# Minibinder variants against a MoaD/ThiS family protein

The target is a MoaD/ThiS family protein from the Terrabacteria group.

Target sequence: MAVTVYVASVIQRAVGDQKQLEAEGSTIAELIDDLESRYPGFRAQVSDESGALHRFVNVYLNDEDVRYLQGTGTALSEGDSVSFLPALAGGR

Starting binder and first template: SDEEYEEMFDALSGLAMALLMRGKNPEEIKRKLEEAVERRVGKEGLRRYREIIDRVAEIFKEKYREKMAEEAANQ

Predicted starting complex, target first:
């Protein structure tokens, strides 16, 4: 599944200073694998050693936070948008 | 409570940022914030969290203006 990926400025260094890029995967986890294969170090920015998303990173599939879906197991469709951004905990 | 307020503010700010990154305008952002609150806590939530919705929408309206000005300067 080809999807458009958006990354917040703090993550952009991990993907060659790109704000928007194309990637592939059938789930969020596979998408992260695809991005890691092309940009070594990307996985460490967004997930912990167990493969779960860092608590300080939010991932949106279109308008939905994947934590309210199936997390990294959330299925993707062709043409989806996936956004990686820092969690805004603490009411900033 | 203060914790509940902060959690909703952070959740809506996260959604608004994701929408901004996708190029959505302030009217679209505000509508999506209202929809997200209604999905989570129903129509009663729109009254309960009106102040938070409006505050986040206003913050991201300003961020949208800044983004548009930055893009124009780079043209």
């Amino acid at each position: 599944m080809a999807v458009t990926v958006y990354v917040a400025s703090v993550i952009q260094r991990a993907v060659g200073d790109q704000k928007q890029l194309e990637a592939e995967g059938s789930t969020i986890a596979e998408l992260i694998d695809d991005l890691e294969s092309r940009y070594p170090g990307f996985r460490a920015q967004v997930s912990d050693e167990s493969g779960a998303l860092h608590r300080f990173v939010n991932v949106y599939l279109n308008d939905e936070d994947v934590r309210y879906l199936q997390g990294t197991g959330t299925a993707l469709s062709e043409g989806d948008s996936v956004s990686f951004l820092p969690a805004l905990a603490g009411g900033r | 409570s203060d914790e509940e307020y902060e959690e909703m503010f952070d959740a809506l700010s996260g959604l608004a940022m994701a929408l901004l990154m996708r190029g959505k305008n302030p009217e679209e952002i505000k509508r999506k914030l209202e929809e997200a609150v209604e999905r989570r806590v129903g129509k009663e939530g729109l009254r309960r969290y009106r102040e938070i919705i409006d505050r986040v929408a206003e913050i991201f309206k300003e961020k949208y203006r800044e983004k548009m000005a930055e893009e124009a300067a780079n043209q």

All structures and binding changes described here are computed predictions, not experimental observations.

## L15F+M17L+L19Y+R22L

All four mutations fall in binder helix 1. L15 rests against target Y60 and D63, M17 meets target L85, and L19 grazes D63. Binder R22 contacts target Y6, hydrogen bonds to the N62 backbone and forms a salt bridge with D63.

Predicted binding is greatly reduced, and the template stays. The variant has no reliable placement on the target. Losing the arginine's polar bonds and adding aromatic bulk are both plausible causes, but they cannot be separated here.

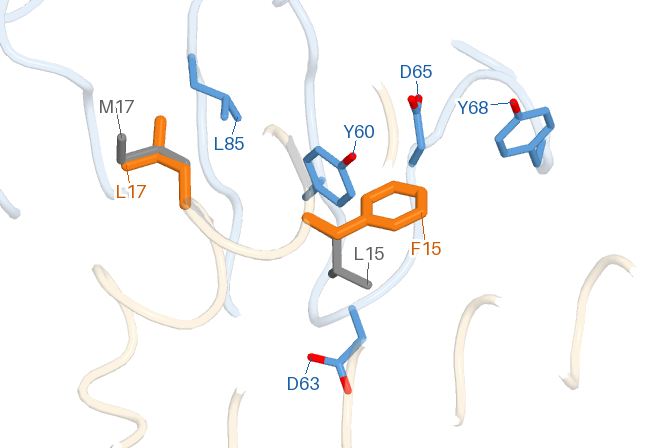
L15F+M17L overlaid on the template's pose near target Y60, D63 and L85, with old side chains gray, new ones orange and target residues blue. Here and below, any dashes link polar atoms that lie close in one sampled model; some don't hold up in repeat predictions, and the text doesn't count them.

## G14S

Binder G14, in helix 1, has no side chain and only brushes target Y60, L85 and L88.

Predicted affinity is much higher, and this variant becomes the template. S14 hydrogen bonds to target N58 and Y60 and packs against the tyrosine. Its small hydroxyl group probably fills a gap above this target strand while giving both polar residues a partner.

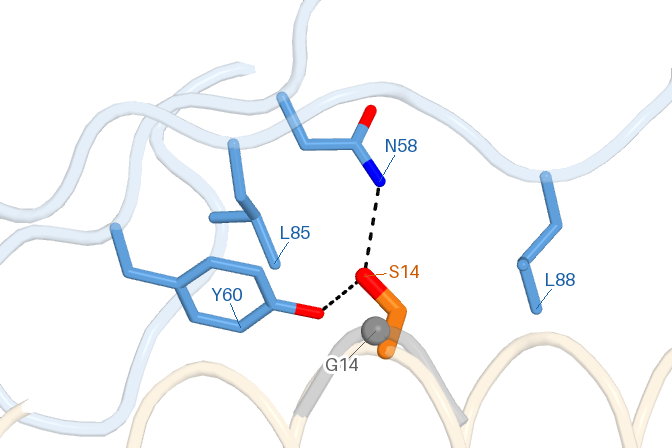
G14S with target N58, Y60, L85 and L88.

## M21L

In helix 1, binder M21 lies across target Y6, V7, A8 and L85.

The mutation is predicted to be roughly neutral and is not kept. L21 retains V7 and A8 but loses Y6 and L85, and binder R22 no longer touches target S81. A shorter, branched hydrophobic residue apparently covers enough of this patch.

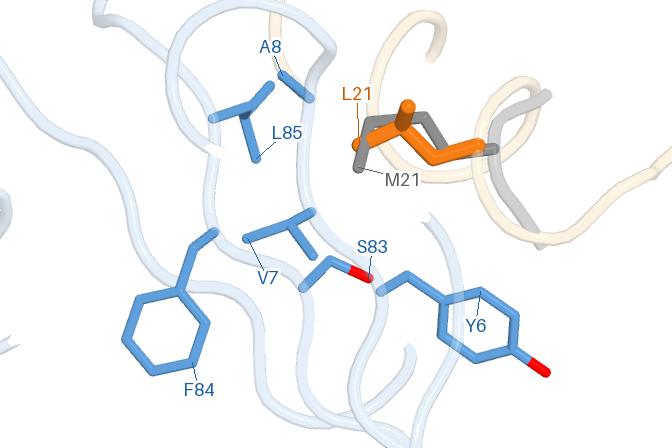
M21L beside target Y6, V7, A8 and L85.

## A18L

The methyl group of binder A18, in helix 1, sits against target Y60 and L85.

Computed binding goes down sharply, so alanine stays. No convincing complex forms. The helix probably lies so close to the target here that leucine cannot fit without pushing neighboring contacts apart.

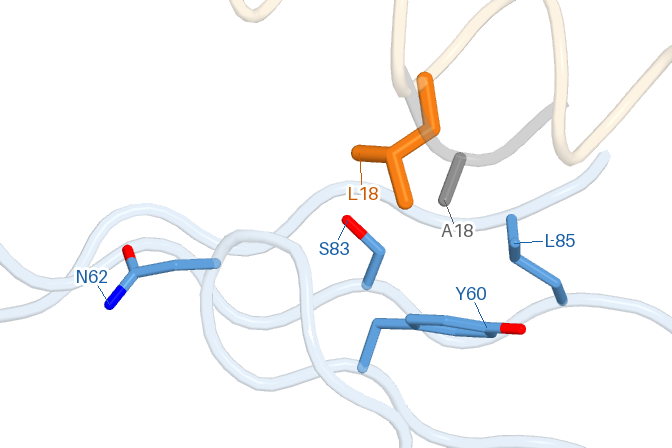
A18L among target Y60, N62, S83 and L85.

## L19H

Binder L19, also in helix 1, makes only a glancing contact with target D63.

Predicted affinity is far lower, and the template is retained. The variant finds no dependable bound position, which so slight a contact does not explain. Leucine may support the binder's own helix packing in a way that a polar ring cannot.

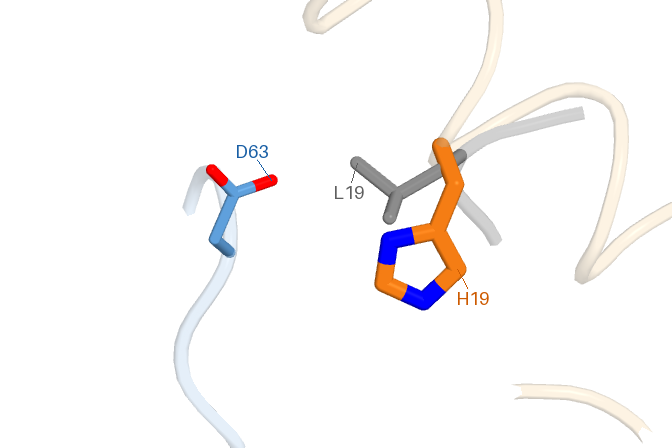
L19H next to target D63.

## D2E+E3L+E7D+S14A

Binder D2, E3 and E7, early in helix 1, have no lasting target contacts. Binder S14 hydrogen bonds to target N58 and Y60.

The combination is predicted to be strongly deleterious and is dropped. A14 still packs against Y60 but makes neither hydrogen bond, while the other new residues stay off the target. The missing hydroxyl is the likeliest cause, although this variant does not isolate it.

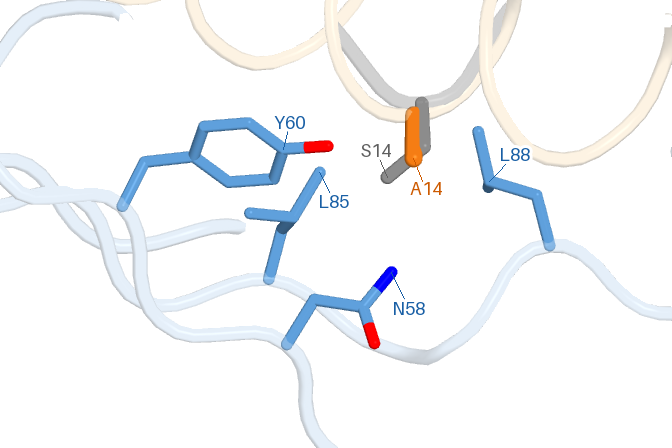
S14A with target N58, Y60, L85 and L88.

## S14G+L15K+R22K+R40Q

In binder helix 1, S14 bonds to target N58 and Y60, L15 lies against Y60 and D63, and R22 engages target Y6, N62, D63 and S81. Binder R40, in helix 2, skims target Y68.

Predicted binding is severely reduced, leaving the template in place. The bound arrangement becomes uncertain. Removing the hydroxyl, putting a charge at a hydrophobic contact and replacing the arginine at position 22 could each contribute.

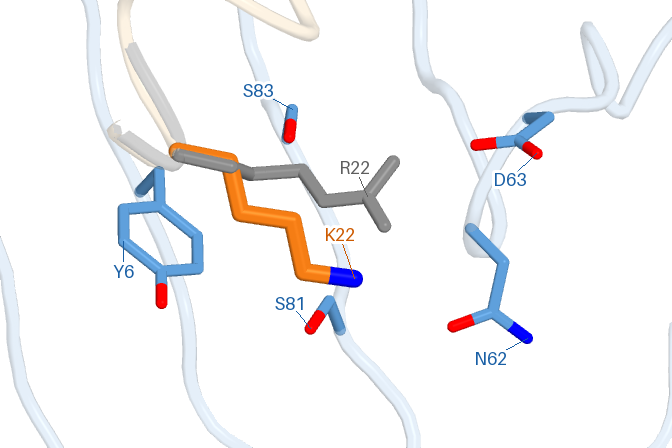
R22K from this variant, overlaid on the template's pose near target Y6, N62, D63 and S81.

## E6G+D10E+L15V+R39T

In binder helix 1, E6 brushes target G91, D10 brushes target L88 and A89, and L15 packs against target Y60 and D63. Binder R39, in helix 2, forms a salt bridge with target E64.

Computed binding goes down steeply, and none of the mutations is kept. The variant cannot be placed with confidence. Threonine cannot replace the salt bridge, and glycine and valine favor helices less than the residues they replace, so both interface and fold may suffer.

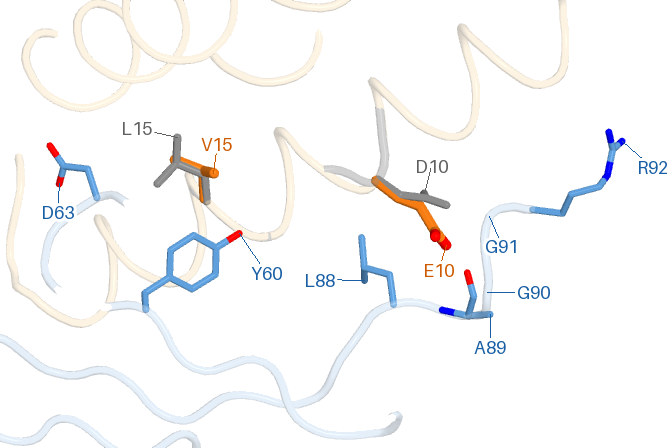
D10E+L15V overlaid on the template's pose, with target Y60, D63, L88 and A89.

## S14V

This mutation exchanges binder S14, the hydrogen bond partner of target N58 and Y60, for a branched nonpolar residue.

Predicted affinity is much lower, so serine remains. No well-defined complex emerges. Valine cannot make the side-chain hydrogen bonds, and since the starting design docks with glycine here, crowding probably adds to the penalty.

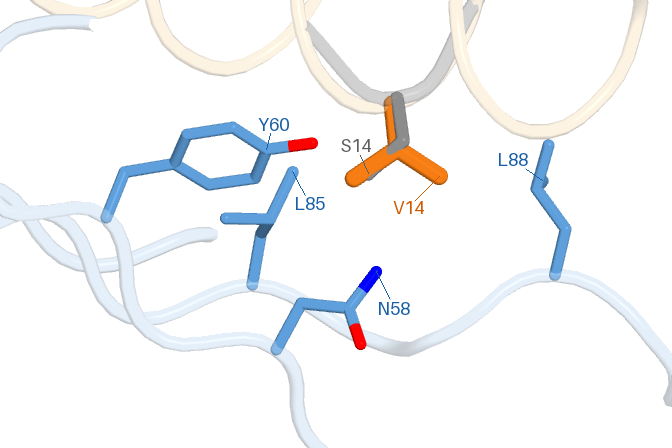
S14V overlaid on the template's pose, with target N58, Y60, L85 and L88.

## E4A

Binder E4 sits near the start of helix 1 and has no persistent contact with the target.

Predicted binding is improved, and E4A joins G14S in the template. A4 also stays clear of the target, so contacts do not account for the gain. Alanine may steady the helix or ease repulsion within this acidic stretch.

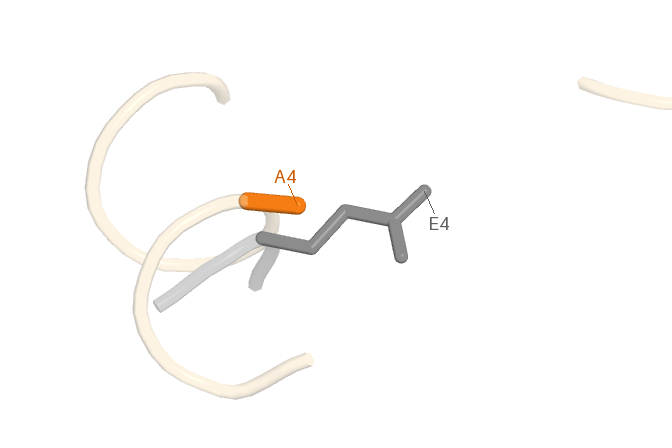
E4A, with no target residue near enough to draw.

## K43E

This mutation reverses the charge of binder K43, a helix 3 residue with no regular partner on the target.

Predicted binding is essentially unchanged, and the template keeps lysine. E43 does not engage the target either, which suggests that charge matters little at this position.

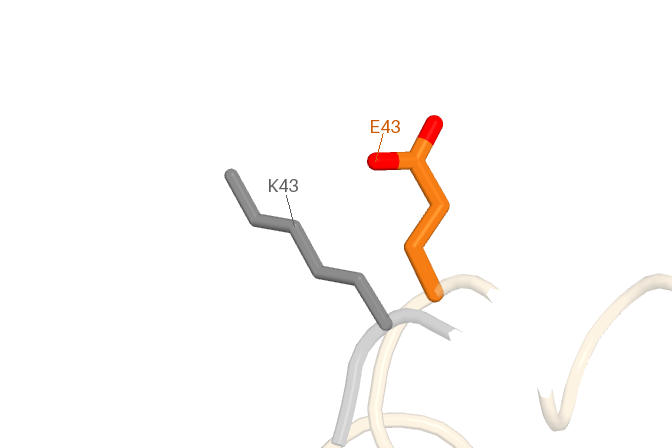
K43E, with no target residue within drawing range.

## R22K

Binder R22 packs against target Y6, N62 and S81, hydrogen bonds to the N62 backbone and pairs with the charge of D63.

The mutation is predicted to be highly deleterious and is discarded. The variant has no reliable docking position, even though the positive charge is preserved. The site probably needs arginine's reach and flat guanidinium group, which can serve a backbone carbonyl and a carboxylate at once.

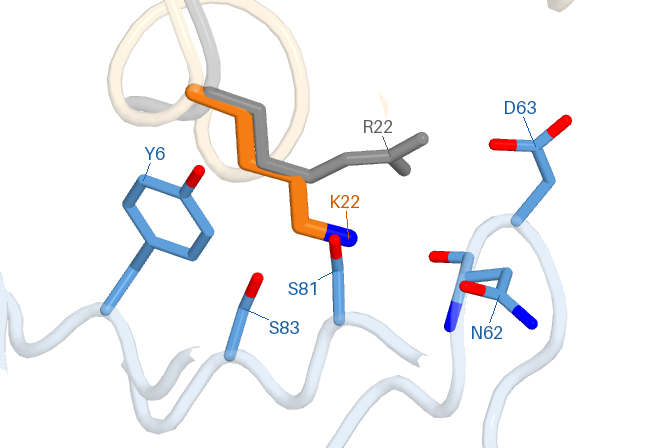
R22K overlaid on the template's pose, with target Y6, N62, D63, S81 and S83.

## E7K+L19M+K32E+R40K

In binder helix 1, E7 has no stable target contact and L19 grazes target D63. In helix 2, K32 forms a salt bridge with D63, while R40 packs against and hydrogen bonds to target Y68 in this template.

Computed binding goes down by a wide margin, and the template stands. No trustworthy placement is found. K32E would set a negative charge beside D63, making repulsion a reasonable suspect, but the other mutations may share responsibility.

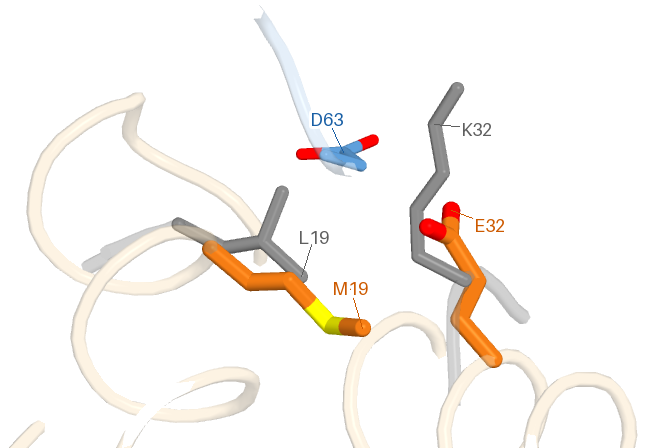
K32E+L19M around target D63.

## L15Y+A18S+L19F+R39I

Binder L15 and A18 both rest on target Y60, with L15 adding a backbone hydrogen bond. L15 and, faintly, L19 touch target D63, and binder R39 pairs with target E64.

Predicted affinity is far lower, and the variant is set aside. The binder docks differently: Y15 hydrogen bonds to target N58 and the P86 backbone and packs against Y60, L85, P86 and L88. Binder S18 meets target Y6 and bonds to S83, I39 meets target Y68, and F19 has no steady partner. The larger rings may disfavor the original fit, and the new contacts apparently do not compensate.

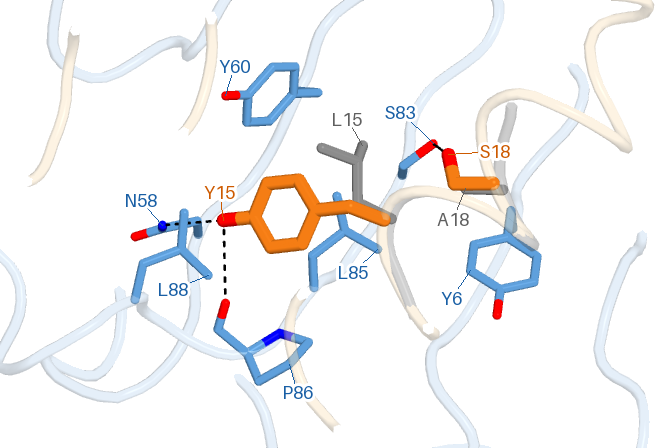
L15Y+A18S with the template superimposed on the variant's pose, near target Y6, N58, Y60, S83 and P86.

## D10N+E35A+A36S+R40H

Binder D10, in helix 1, lightly touches target A89, G90 and G91. In binder helix 2, E35 and A36 have no lasting target contact, and R40 hydrogen bonds to and packs against target Y68.

The set is predicted to be beneficial, and all four mutations enter the template. H40 hydrogen bonds to target E64 instead of Y68, N10 brushes target L88 and A89, and A35 and S36 remain off the interface. The new bond may help, as may removing acidic residues from a binder that faces target D63 and E64, but no single mutation can be credited.

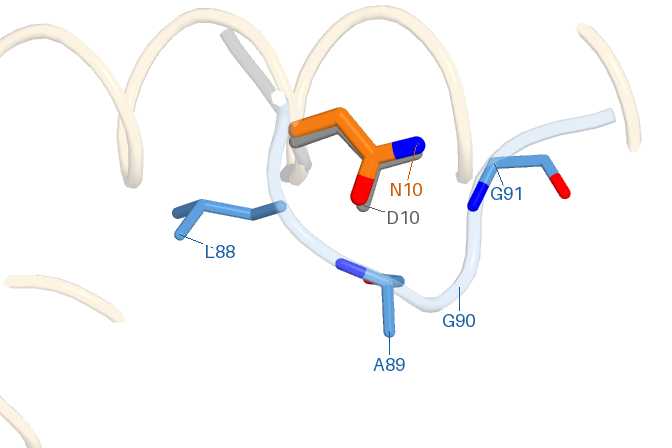
D10N alongside target L88, A89, G90 and G91.

## M17Q

Binder M17, in helix 1, leans on the hydrophobic side chain of target L85.

Predicted affinity is about the same, and methionine is retained. Q17 also packs against L85. Glutamine is similar in length, and its methylene groups probably supply the modest nonpolar surface this contact needs.

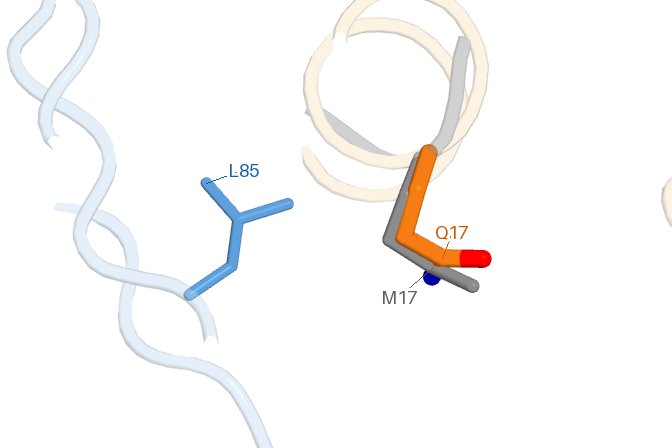
M17Q against target L85.

## S14D+L15R+M17L+R39Q

Binder S14 bonds to target N58 and Y60, L15 contacts Y60 and D63, M17 touches target L85, and R39 forms the salt bridge to target E64.

Predicted binding is greatly reduced, and the template is kept. The binder shifts to another pose, with D14 against target A8 and P86, R15 against target Y60 and L85, Q39 against target Y68, and L17 disengaged. The hydrogen bonds from position 14 and the salt bridge from position 39 are gone. Charged residues probably fit poorly in the close packing around Y60, though the individual effects are unresolved.

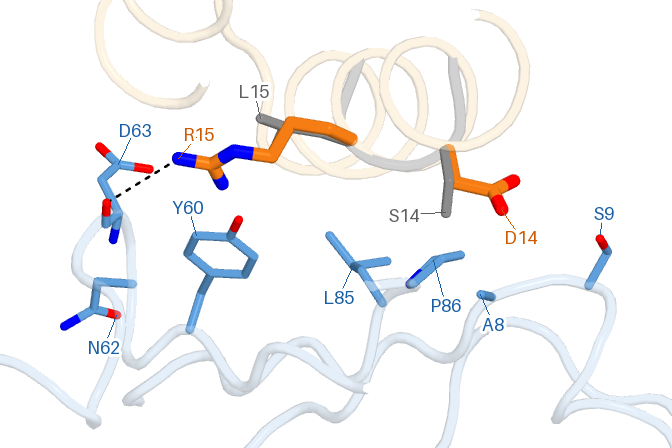
S14D+L15R with the template superimposed on the variant's pose, near target A8, Y60, L85 and P86.

## E4A+D10N+G14S+E35A+A36S+R40H

The best design overall carries these mutations, and its predicted affinity is much higher than that of the starting binder. Its modelled interface is well defined.

Final sequence: SDEAYEEMFNALSSLAMALLMRGKNPEEIKRKLEASVERHVGKEGLRRYREIIDRVAEIFKEKYREKMAEEAANQ

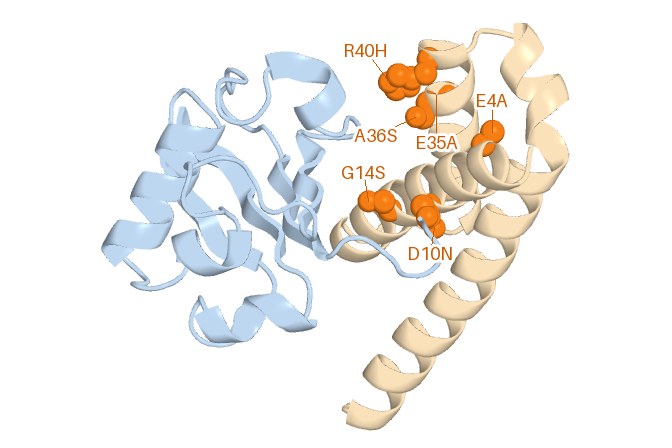
The whole final complex, with the target pale blue, the binder pale orange and side chains that differ from the start as orange spheres.

The predictions favor a binder whose first helix lies closely over the target's strands around Y60. Binder position 14 does best with serine, small enough to fit and able to hydrogen bond to target N58 and Y60. Position 18 favors a small residue, alanine. Leucine is the supported choice at 15, although its replacements appear only in combinations, and at 19, despite little target contact. Positions 17 and 21, which cover target L85 and Y6 to A8, are more tolerant, accepting glutamine and leucine respectively.

Around the target's N62, D63 and E64 loop, the predictions favor positive charges and hydrogen bond donors. Binder R22 is the clearest case, since even lysine cannot stand in for it. Binder K32 pairs with D63, and R39 and H40 engage E64, though none of these is tested alone. Away from the interface, alanine at binder position 4 also improves predicted binding.

The single changes to avoid, by these predictions, are valine at 14, bulk such as leucine at 18, histidine at 19 and loss of arginine at 22. Combinations that remove the S14 hydroxyl, replace L15 or break the salt bridges to the target's acidic loop are also strongly disfavored.